Tuning an antibody against an SseB N-terminal domain

The most distinctive residue of this site was a lysine, reaching from a strand of the target toward acidic side chains on the antibody. The target was an SseB protein N-terminal domain-containing protein, and the binder was an antibody Fv. Every effect on binding described here, like every structure, came from computational prediction and not from a laboratory test.

Target sequence: MTDLAPQTPIETLLKAAMDGAVPIRAFMEAFVASEVVLLTGSLVTPDGSGFDPLLFDKQGTLHVAVFTDPSRVGTYSQQAEHQIRWLMLDVLRRVPGGYGVVINPGTPLGFEISPSGVGEILKDFAQG

Starting antibody: VH: EVQLVESGGGLVKPGGSLRLSCAASGFTFRDSDMHWVRQAPGKGLEWVSSISAWGGFAYYADSVKGRFTISRDNSGNSLFLQMNSLRVEDTAVYYCAREQPIAVRKGPVEANNNWGQGTLVTVSS VL: QSVLTQTPSASGTPGQRVTISCSGSRSNLGLDHAYWFQQFPGAAPQLLIYRSDKRRSGVPARFSGSKSDTSASLAISGLRSEDEAHYYCAADGDFGPAWVFGGGTKVTVL

Predicted complex (target, then binder):
């Protein structure tokens, strides 16, 4: 069972945004600058090859799974060979076209970003 | 066999309240995102609210935010919608629906999407 | 203002091909997959097409979906009387598991 309470600053901001206490844009700005945990089938090499993240299929739309903290990974660790930490903006730049992102899948701190949502984030925050 | 059975609809005056229930069976309820979608008489489908798996965060259409509260009871395989401050424009058939995100290493799988038969809410003076 | 726009009706005789369009924008169908739901009178909607062009198990091959640029289409070839229904396109909302529906198209078999 995943803990409902936020355990990190970014999780606190996520919950505040979900509760309507802060704008979702404020969360997104902080989130893209934060590090996330990825589960992957291979280690990403310095040239960027080997990106093989755990995915979630939702009615045919694939989503890259990211976790705000290692404590959110749960039993999904059994489905991938590696757990790595990566800057979320760099993850977003590697998300294939037509893929979304899911944060903390299957938990009360879960948040889903559609492929169009990824596009909006990259347009708004992809500076350099 | 997947089943979603809505109940709790009825006639209510503007400003009143109703609580809808959706009883689920035939799938692992805690692993599914759950939704309420409504359809006013003679009109199209309108998404109302969703709640993520495991008793997760609730999401609302702007038209109902602040008035409706979605919730789930994973031990009782039930989804709920508490509707307060009802307005005439809330008159509709309310459907319970589910979808299940599935962890995969590659490629899409068959879609898991199921709907109940709906319960009618009529808001009228 | 509608996010996904469908023509309100379409018709054909048995055996004809009927095409239903769903117009969006670069910010939704330009990036997102389209979904199609079928709804018979008095019944709940049922998912027909997912991932823009994949038929759900049990959906006849005469139904086909496609997406190009910012538009999606559902085609029914070899129209049959049992295809008379309302058809709704849908897409995911940008954030959270929100859904966006088109206004629906009533298909009439003459």
């Amino acid at each position: 069972m995943t803990d409902l309470a936020p355990q990190t600053p970014i999780e606190t901001l996520l919950k505040a945004a979900m509760d309507g206490a802060v704008p979702i844009r404020a969360f997104m700005e902080a989130f893209v600058a934060s590090e996330v945990v990825l589960l992957t089938g291979s280690l990403v090499t310095p040239d960027g090859s080997g990106f093989d993240p755990l995915l979630f299929d939702k009615q045919g739309t694939l989503h890259v799974a990211v976790f705000t903290d290692p404590s959110r990974v749960g039993t999904y660790s059994q489905q991938a060979e590696h757990q790595i930490r990566w800057l979320m903006l760099d993850v977003l730049r590697r998300v294939p076209g037509g893929y979304g992102v899911v944060i903390n899948p299957g938990t009360p701190l879960g948040f889903e970003i559609s492929p169009s949502g990824v596009g909006e984030i990259l347009k708004d925050f992809a500076q350099g | 066999e997947v089943q979603l059975v809505e109940s709790g609809g009825g006639l209510v005056k503007p400003g009143g309240s109703l609580r809808l229930s959706c009883a689920a069976s035939g799938f692992t309820f805690r692993d599914s995102d759950m939704h309420w979608v409504r359809q006013a008489p003679g009109k199209g489908l309108e998404w109302v609210s969703s709640i993520s798996a495991w008793g997760g965060f609730a999401y609302y259409a702007d038209s109902v935010k602040g008035r409706f509260t979605i919730s789930r009871d994973n031990s009782g395989n039930s989804l709920f919608l508490q509707m307060n401050s009802l307005r005439v424009e809330d008159t509709a058939v309310y459907y319970c629906a589910r979808e299940q995100p599935i962890a995969v290493r590659k490629g899409p799988v068959e879609a898991n999407n199921n709907w109940g038969q709906g319960t009618l809410v009529t808001v009228s003076s | 203002q509608s996010v996904l726009t469908q023509t309100p009706s379409a018709s054909g005789t048995p055996g004809q091909r009927v095409t239903i369009s769903c117009s969006g924008s670069r910010s939704n169908l330009g990036l997102d997959h389209a979904y199609w739901f079928q709804q018979f009178p008095g019944a709940a909607p049922q998912l027909l097409i997912y991932r823009s062009d994949k038929r759900r198990s049990g959906v006849p091959a005469r139904f086909s979906g496609s997406k190009s640029d910012t538009s999606a289409s559902l085609a029914i070839s070899g129209l049959r009387s049992e295809d008379e229904a309302h058809y709704y396109c849908a897409a995911d909302g940008d954030f959270g598991p929100a859904w966006v529906f088109g206004g629906g198209t009533k298909v009439t078999v003459l």

Antibody residues are marked HC or LC, for heavy or light chain, and are numbered sequentially along each chain. Unmarked residues belong to the target.

That lysine was K58, and it formed salt bridges with HC D33 and HC E99. The third HC loop ran along its strand, while the LC loops met a second strand, F111 to I113, and the helix carrying S116. Each candidate was built on, and compared with, the best design so far, which we will call the template.

1. We swapped in LC F95→H and ended up with a far weaker predicted binder. The phenylalanine, in the third LC loop, had nestled among M28, F111, I113, G117 and I121. With histidine, no reliable binding arrangement emerged. A smaller, polar ring probably suited this greasy patch poorly.

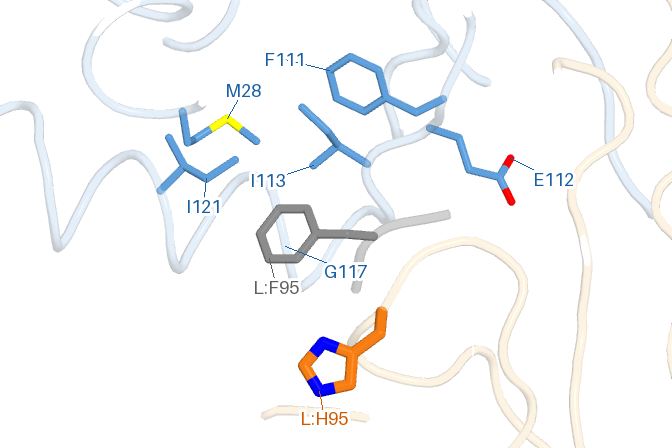
LC F95→H beside M28, F111, I113 and I121, with the old side chain gray, the new one orange and target residues blue. Each close-up shows one of several predicted models, with close polar atoms joined by dashes; a bond that most other predictions lack is treated as absent in the text.

2. Upon LC S27→G together with LC G96→D, the complex was predicted to form far less readily. LC S27 had only grazed S116, whereas LC G96 had made a backbone hydrogen bond with E112. The candidate could not be placed with confidence. An aspartate beside that glutamate was a plausible culprit, but the pairing left the cause open.

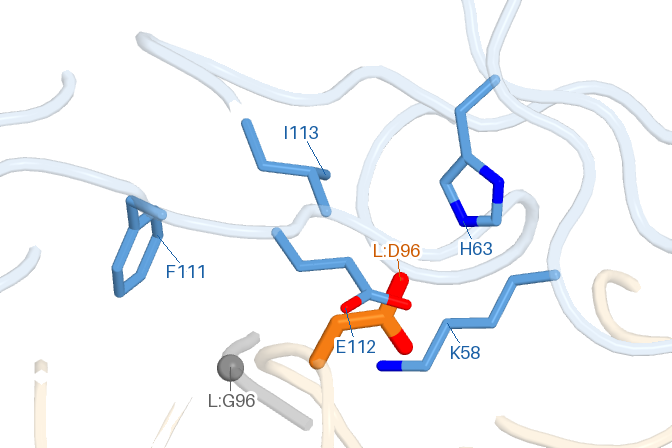
LC G96→D near K58, F111 and E112, with the candidate laid onto the earlier design's pose.

3. HC V104→E with LC P97→A left the predicted hold on the target about as it was. The valine had touched L55 and D57 and bonded to the L55 backbone. The glutamate instead met F56 and hydrogen-bonded to Q79, while LC position 97, already marginal, kept no steady contact. The antibody shifted, losing the backbone bond from HC I102 to D57 but reaching L14, I24 and P108. Gains and losses apparently balanced, and the template stayed.

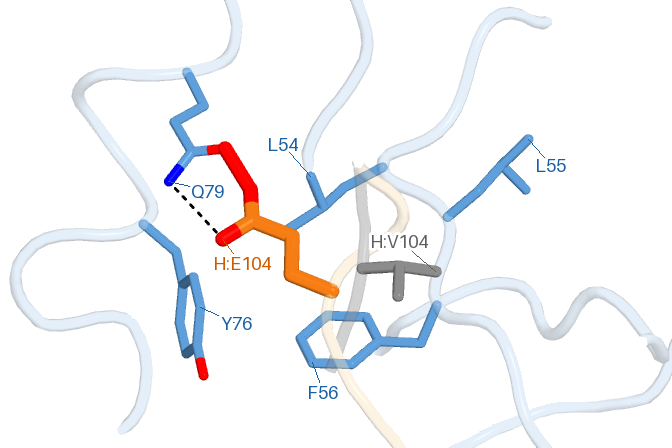
HC V104→E near L55, F56 and Q79, with the old binder laid onto the new pose.

4. Relative to the template, HC A103→D made a much poorer predicted binder. The alanine had rested against F56, and the aspartate yielded no trustworthy pose. Pressing a charge against an aromatic ring likely meant giving up water for nothing in return.

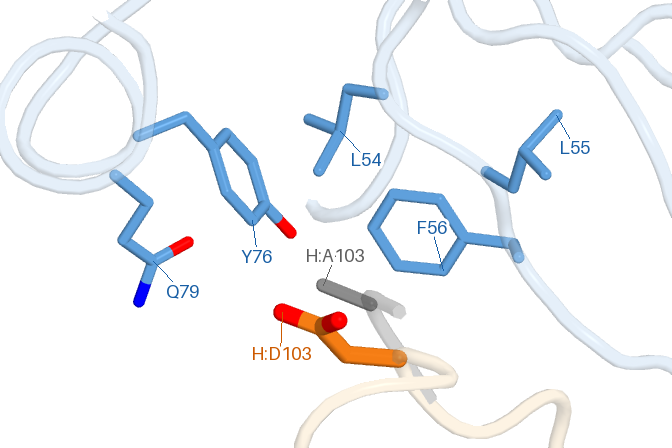
HC A103→D near L55, F56 and Q79.

5. Once LC D32→A was introduced, the binder became far weaker in the prediction. This aspartate in the first LC loop had hydrogen-bonded to both the backbone and the side chain of S116. Alanine's methyl group could do neither, which may be why no dependable complex was found.

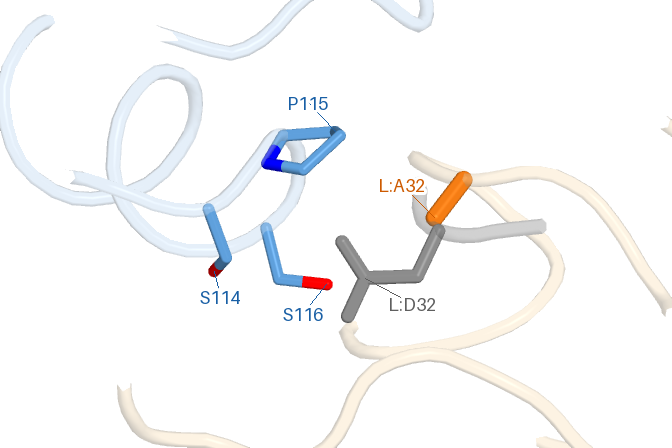
LC D32→A beside S114, P115 and S116.

6. The change LC G96→N fell into the class predicted to reduce affinity sharply. The glycine had paired its backbone with E112, and the asparagine left the pose unresolved. Here the replacement came alone and carried no charge, suggesting that this position needed glycine's small size or backbone freedom.

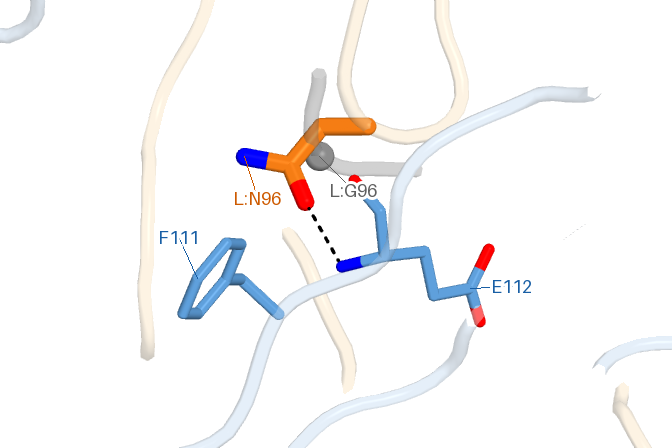
LC G96→N beside F111 and E112.

7. We swapped in HC I102→V and HC A111→P, and the binder came out stronger in the prediction. Both positions kept their roles, the first bonding to the D57 backbone and the second leaning on Q59. Elsewhere, HC W54 reached the target's V102, and HC F57 reached its P108. Proline may have steadied the third HC loop, but neither change could be credited alone. This became the template.

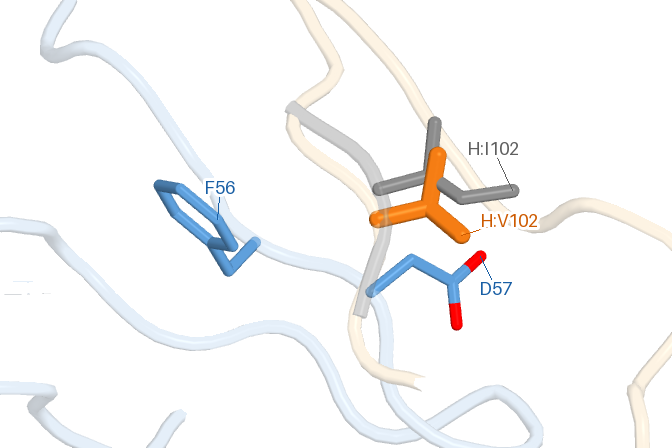
HC I102→V beside F56 and D57.

8. Upon HC N112→S, the modelled complex formed less readily. Both asparagine and serine only brushed Q59. HC F57 moved from P108 to F111, and HC P108 gained L62. These contacts did not explain the decline, and we kept the template.

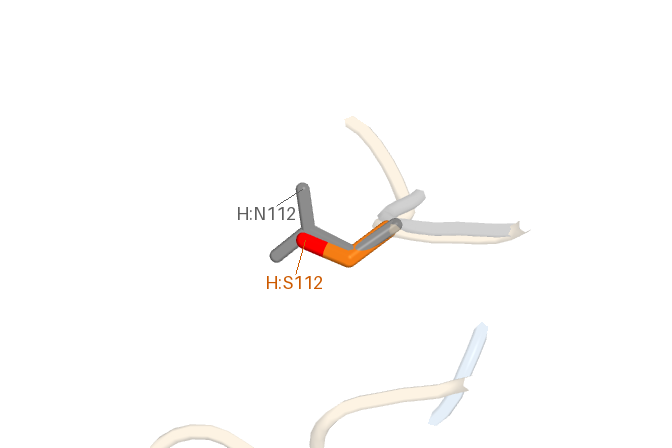
HC N112→S, with no target residue close enough to be drawn.

9. HC P101→I left the predicted hold tighter than the template's. Proline had lain against K58, and isoleucine kept that contact while also reaching F56. A branched hydrocarbon plausibly suited both the aromatic ring and the lysine's nonpolar stem. HC P108 also gained L62, although contacts with L54, D57 and P108 slipped elsewhere. We carried the isoleucine forward.

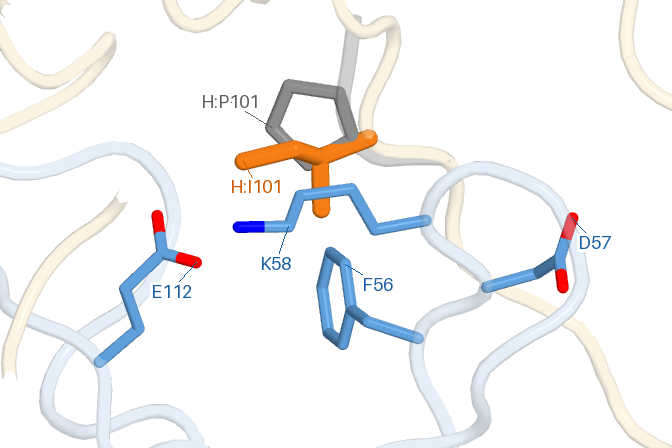
HC P101→I beside F56, D57, K58 and E112.

10. Relative to the template, HC F57→Y with HC P108→R made a roughly equivalent predicted binder. Tyrosine covered M18 and F111 as phenylalanine had. Arginine kept the proline's contacts with G60 and L62, added D57 and bonded to the G60 backbone, but LC R51 lost its own bond there. That looked like an even trade, and neither change was kept.

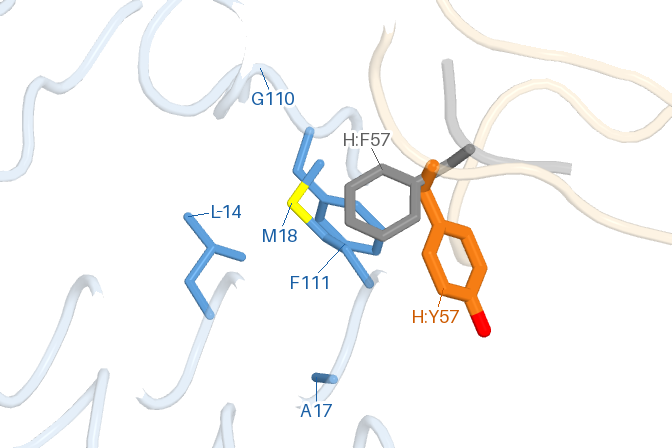
HC F57→Y near L14, M18 and F111.

11. Once HC V104→K was introduced, the predicted binding became far weaker. Lysine retained the backbone bond and contact with L55 but exchanged D57 for L62, and HC R105 lost its bond to the P53 backbone. A positive charge among leucines may have been costly. Glutamate had been tolerated here, though with a second change and a shifted pose.

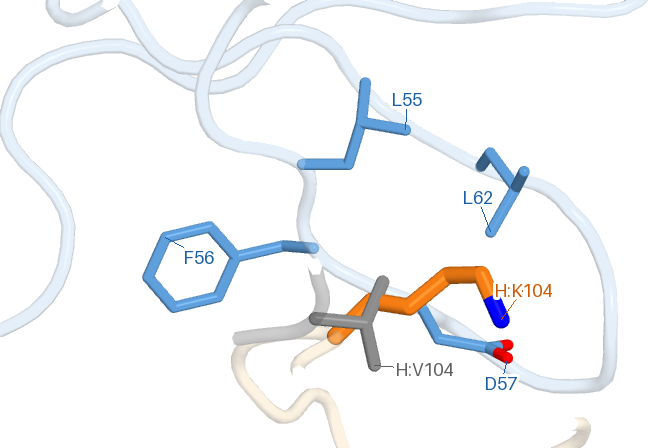
HC V104→K beside L55, D57 and L62.

12. The pair HC R105→N and LC N28→Q was classed as lowering predicted affinity. The arginine had formed a salt bridge with D52 and bonded to the backbone of D52 and P53, while the shorter asparagine held nothing steadily. LC position 28 skimmed S116 either way. Lost reach was the likelier cause, though it was not isolated.

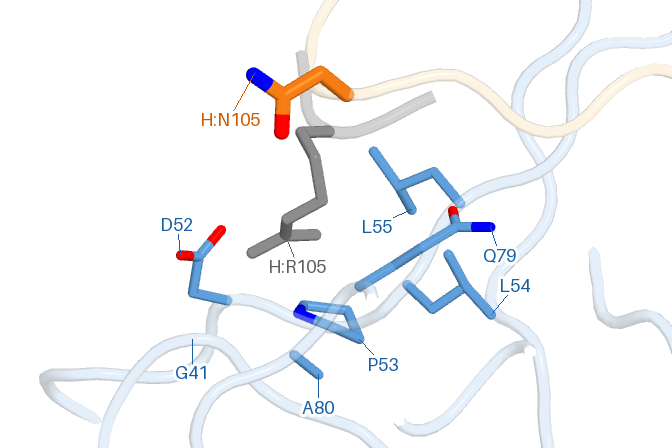
HC R105→N near D52, P53 and Q79.

13. We swapped in HC I101→R and HC R105→K and got a much weaker predicted binder. The new arginine still touched F56 and formed a salt bridge with E112, but it brought positive charge close to K58. The lysine gave up D52 and P53 and merely grazed L55. HC W54 also lost F56 and P105. Either change could have done the damage.

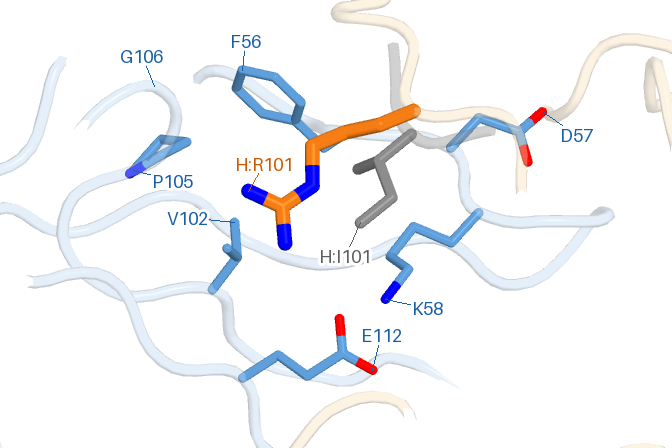
HC I101→R near F56, K58 and E112.

14. Upon LC P97→R, the complex was predicted to form about as readily as before. Proline had sat at the fringe of K58 and E112, and arginine found no lasting partner. Nearby contacts reshuffled without net benefit. As with the earlier alanine, this side chain seemed to matter little, and the template stood.

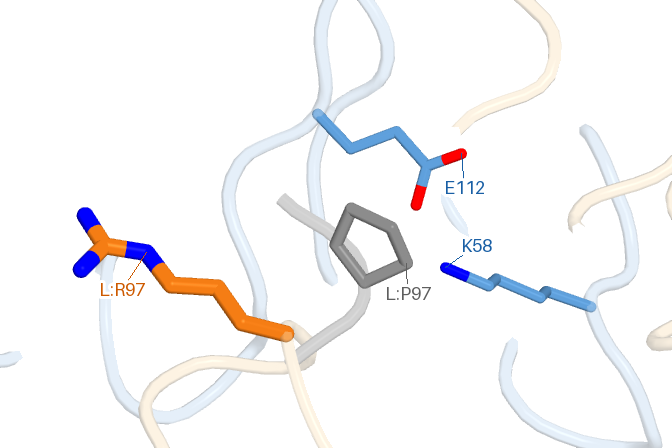
LC P97→R near K58 and E112.

15. HC G55→D left the modelled hold looser. This glycine in the second HC loop had made a backbone hydrogen bond with T107. Aspartate lost it and leaned on P108 instead. A side chain probably hindered the close approach of the two loops.

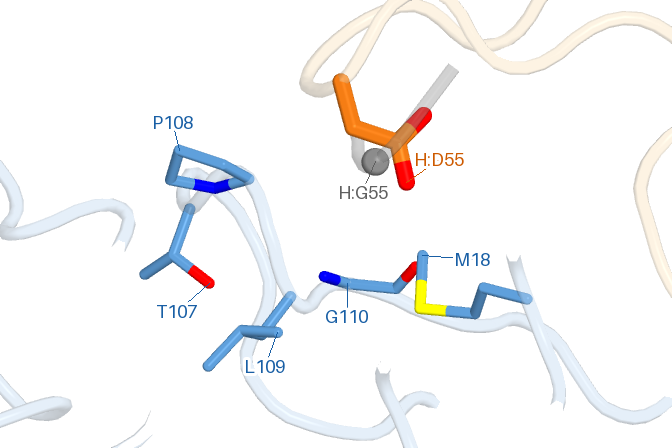
HC G55→D near T107, P108 and G110.

16. Relative to the template, LC D32→N made a better predicted binder. Asparagine kept the hydrogen bonds to the S116 backbone and side chain, though it no longer touched P115. LC G93 gained a bond to S116, LC R26 a salt bridge with E120, and HC W54 a contact with G110, while HC G55 lost its bond to T107. Set beside the alanine result, this suggested that the position needed hydrogen bonding but not charge. This became the template.

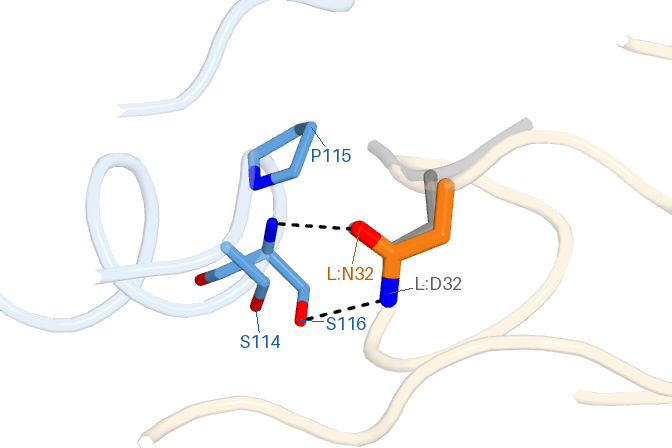
LC D32→N beside S114, P115 and S116.

17. Once HC G55→L and LC S27→P were introduced, the binder became far weaker in the prediction. The glycine had only skirted the loop around T107. Leucine pressed on P108, and HC W54 lost F56, V102 and G110. Proline, which lacks a backbone NH, gave up the serine's backbone bond to S116. Crowding and the lost bond could each have contributed.

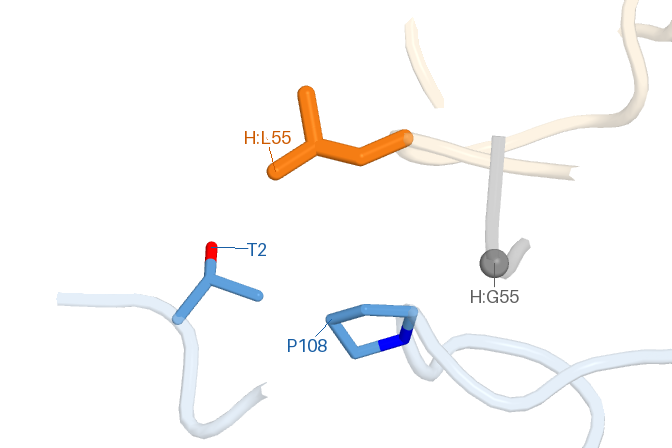
HC G55→L near T2 and P108, with the old binder laid onto the new pose.

The best design was therefore candidate 16, carrying HC P101→I, HC I102→V, HC A111→P and LC D32→N. It was predicted to bind far better than the starting antibody, with a confidently modelled interface.

Final antibody: VH: EVQLVESGGGLVKPGGSLRLSCAASGFTFRDSDMHWVRQAPGKGLEWVSSISAWGGFAYYADSVKGRFTISRDNSGNSLFLQMNSLRVEDTAVYYCAREQIVAVRKGPVEPNNNWGQGTLVTVSS VL: QSVLTQTPSASGTPGQRVTISCSGSRSNLGLNHAYWFQQFPGAAPQLLIYRSDKRRSGVPARFSGSKSDTSASLAISGLRSEDEAHYYCAADGDFGPAWVFGGGTKVTVL

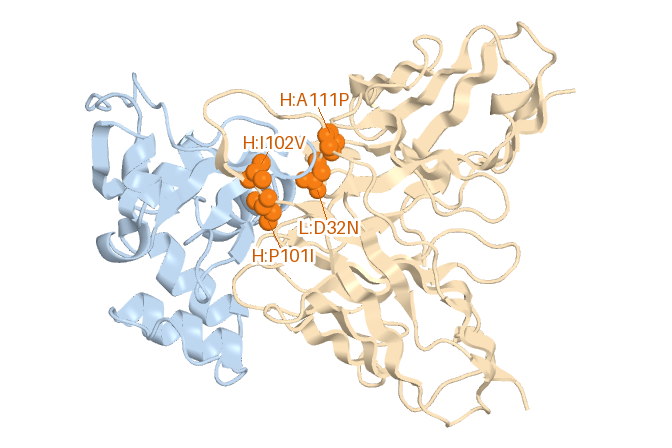
The whole final complex, with the target pale blue, the binder pale orange and side chains that differ from the start as orange spheres.

So what did this target want? Along the strand from L55 to K58, the predictions favored backbone pairing through HC V102 and HC V104, with nonpolar side chains around F56: isoleucine at HC 101, a small alanine at HC 103 and the ring of HC W54. K58 kept its acidic partners, HC D33 and HC E99. Arginine remained the preferred residue at HC 105, although it was only replaced alongside other changes and finally bonded just to the Q79 backbone.

On the other side, the predictions favored phenylalanine at LC 95 against I113 and I121, glycine at LC 96 beside E112, and a neutral amide at LC 32 to hydrogen-bond with S116. They argued against a polar ring at LC 95, an alanine at LC 32, an acid at HC 103, a lysine at HC 104, and added side chains at LC 96 or HC 55.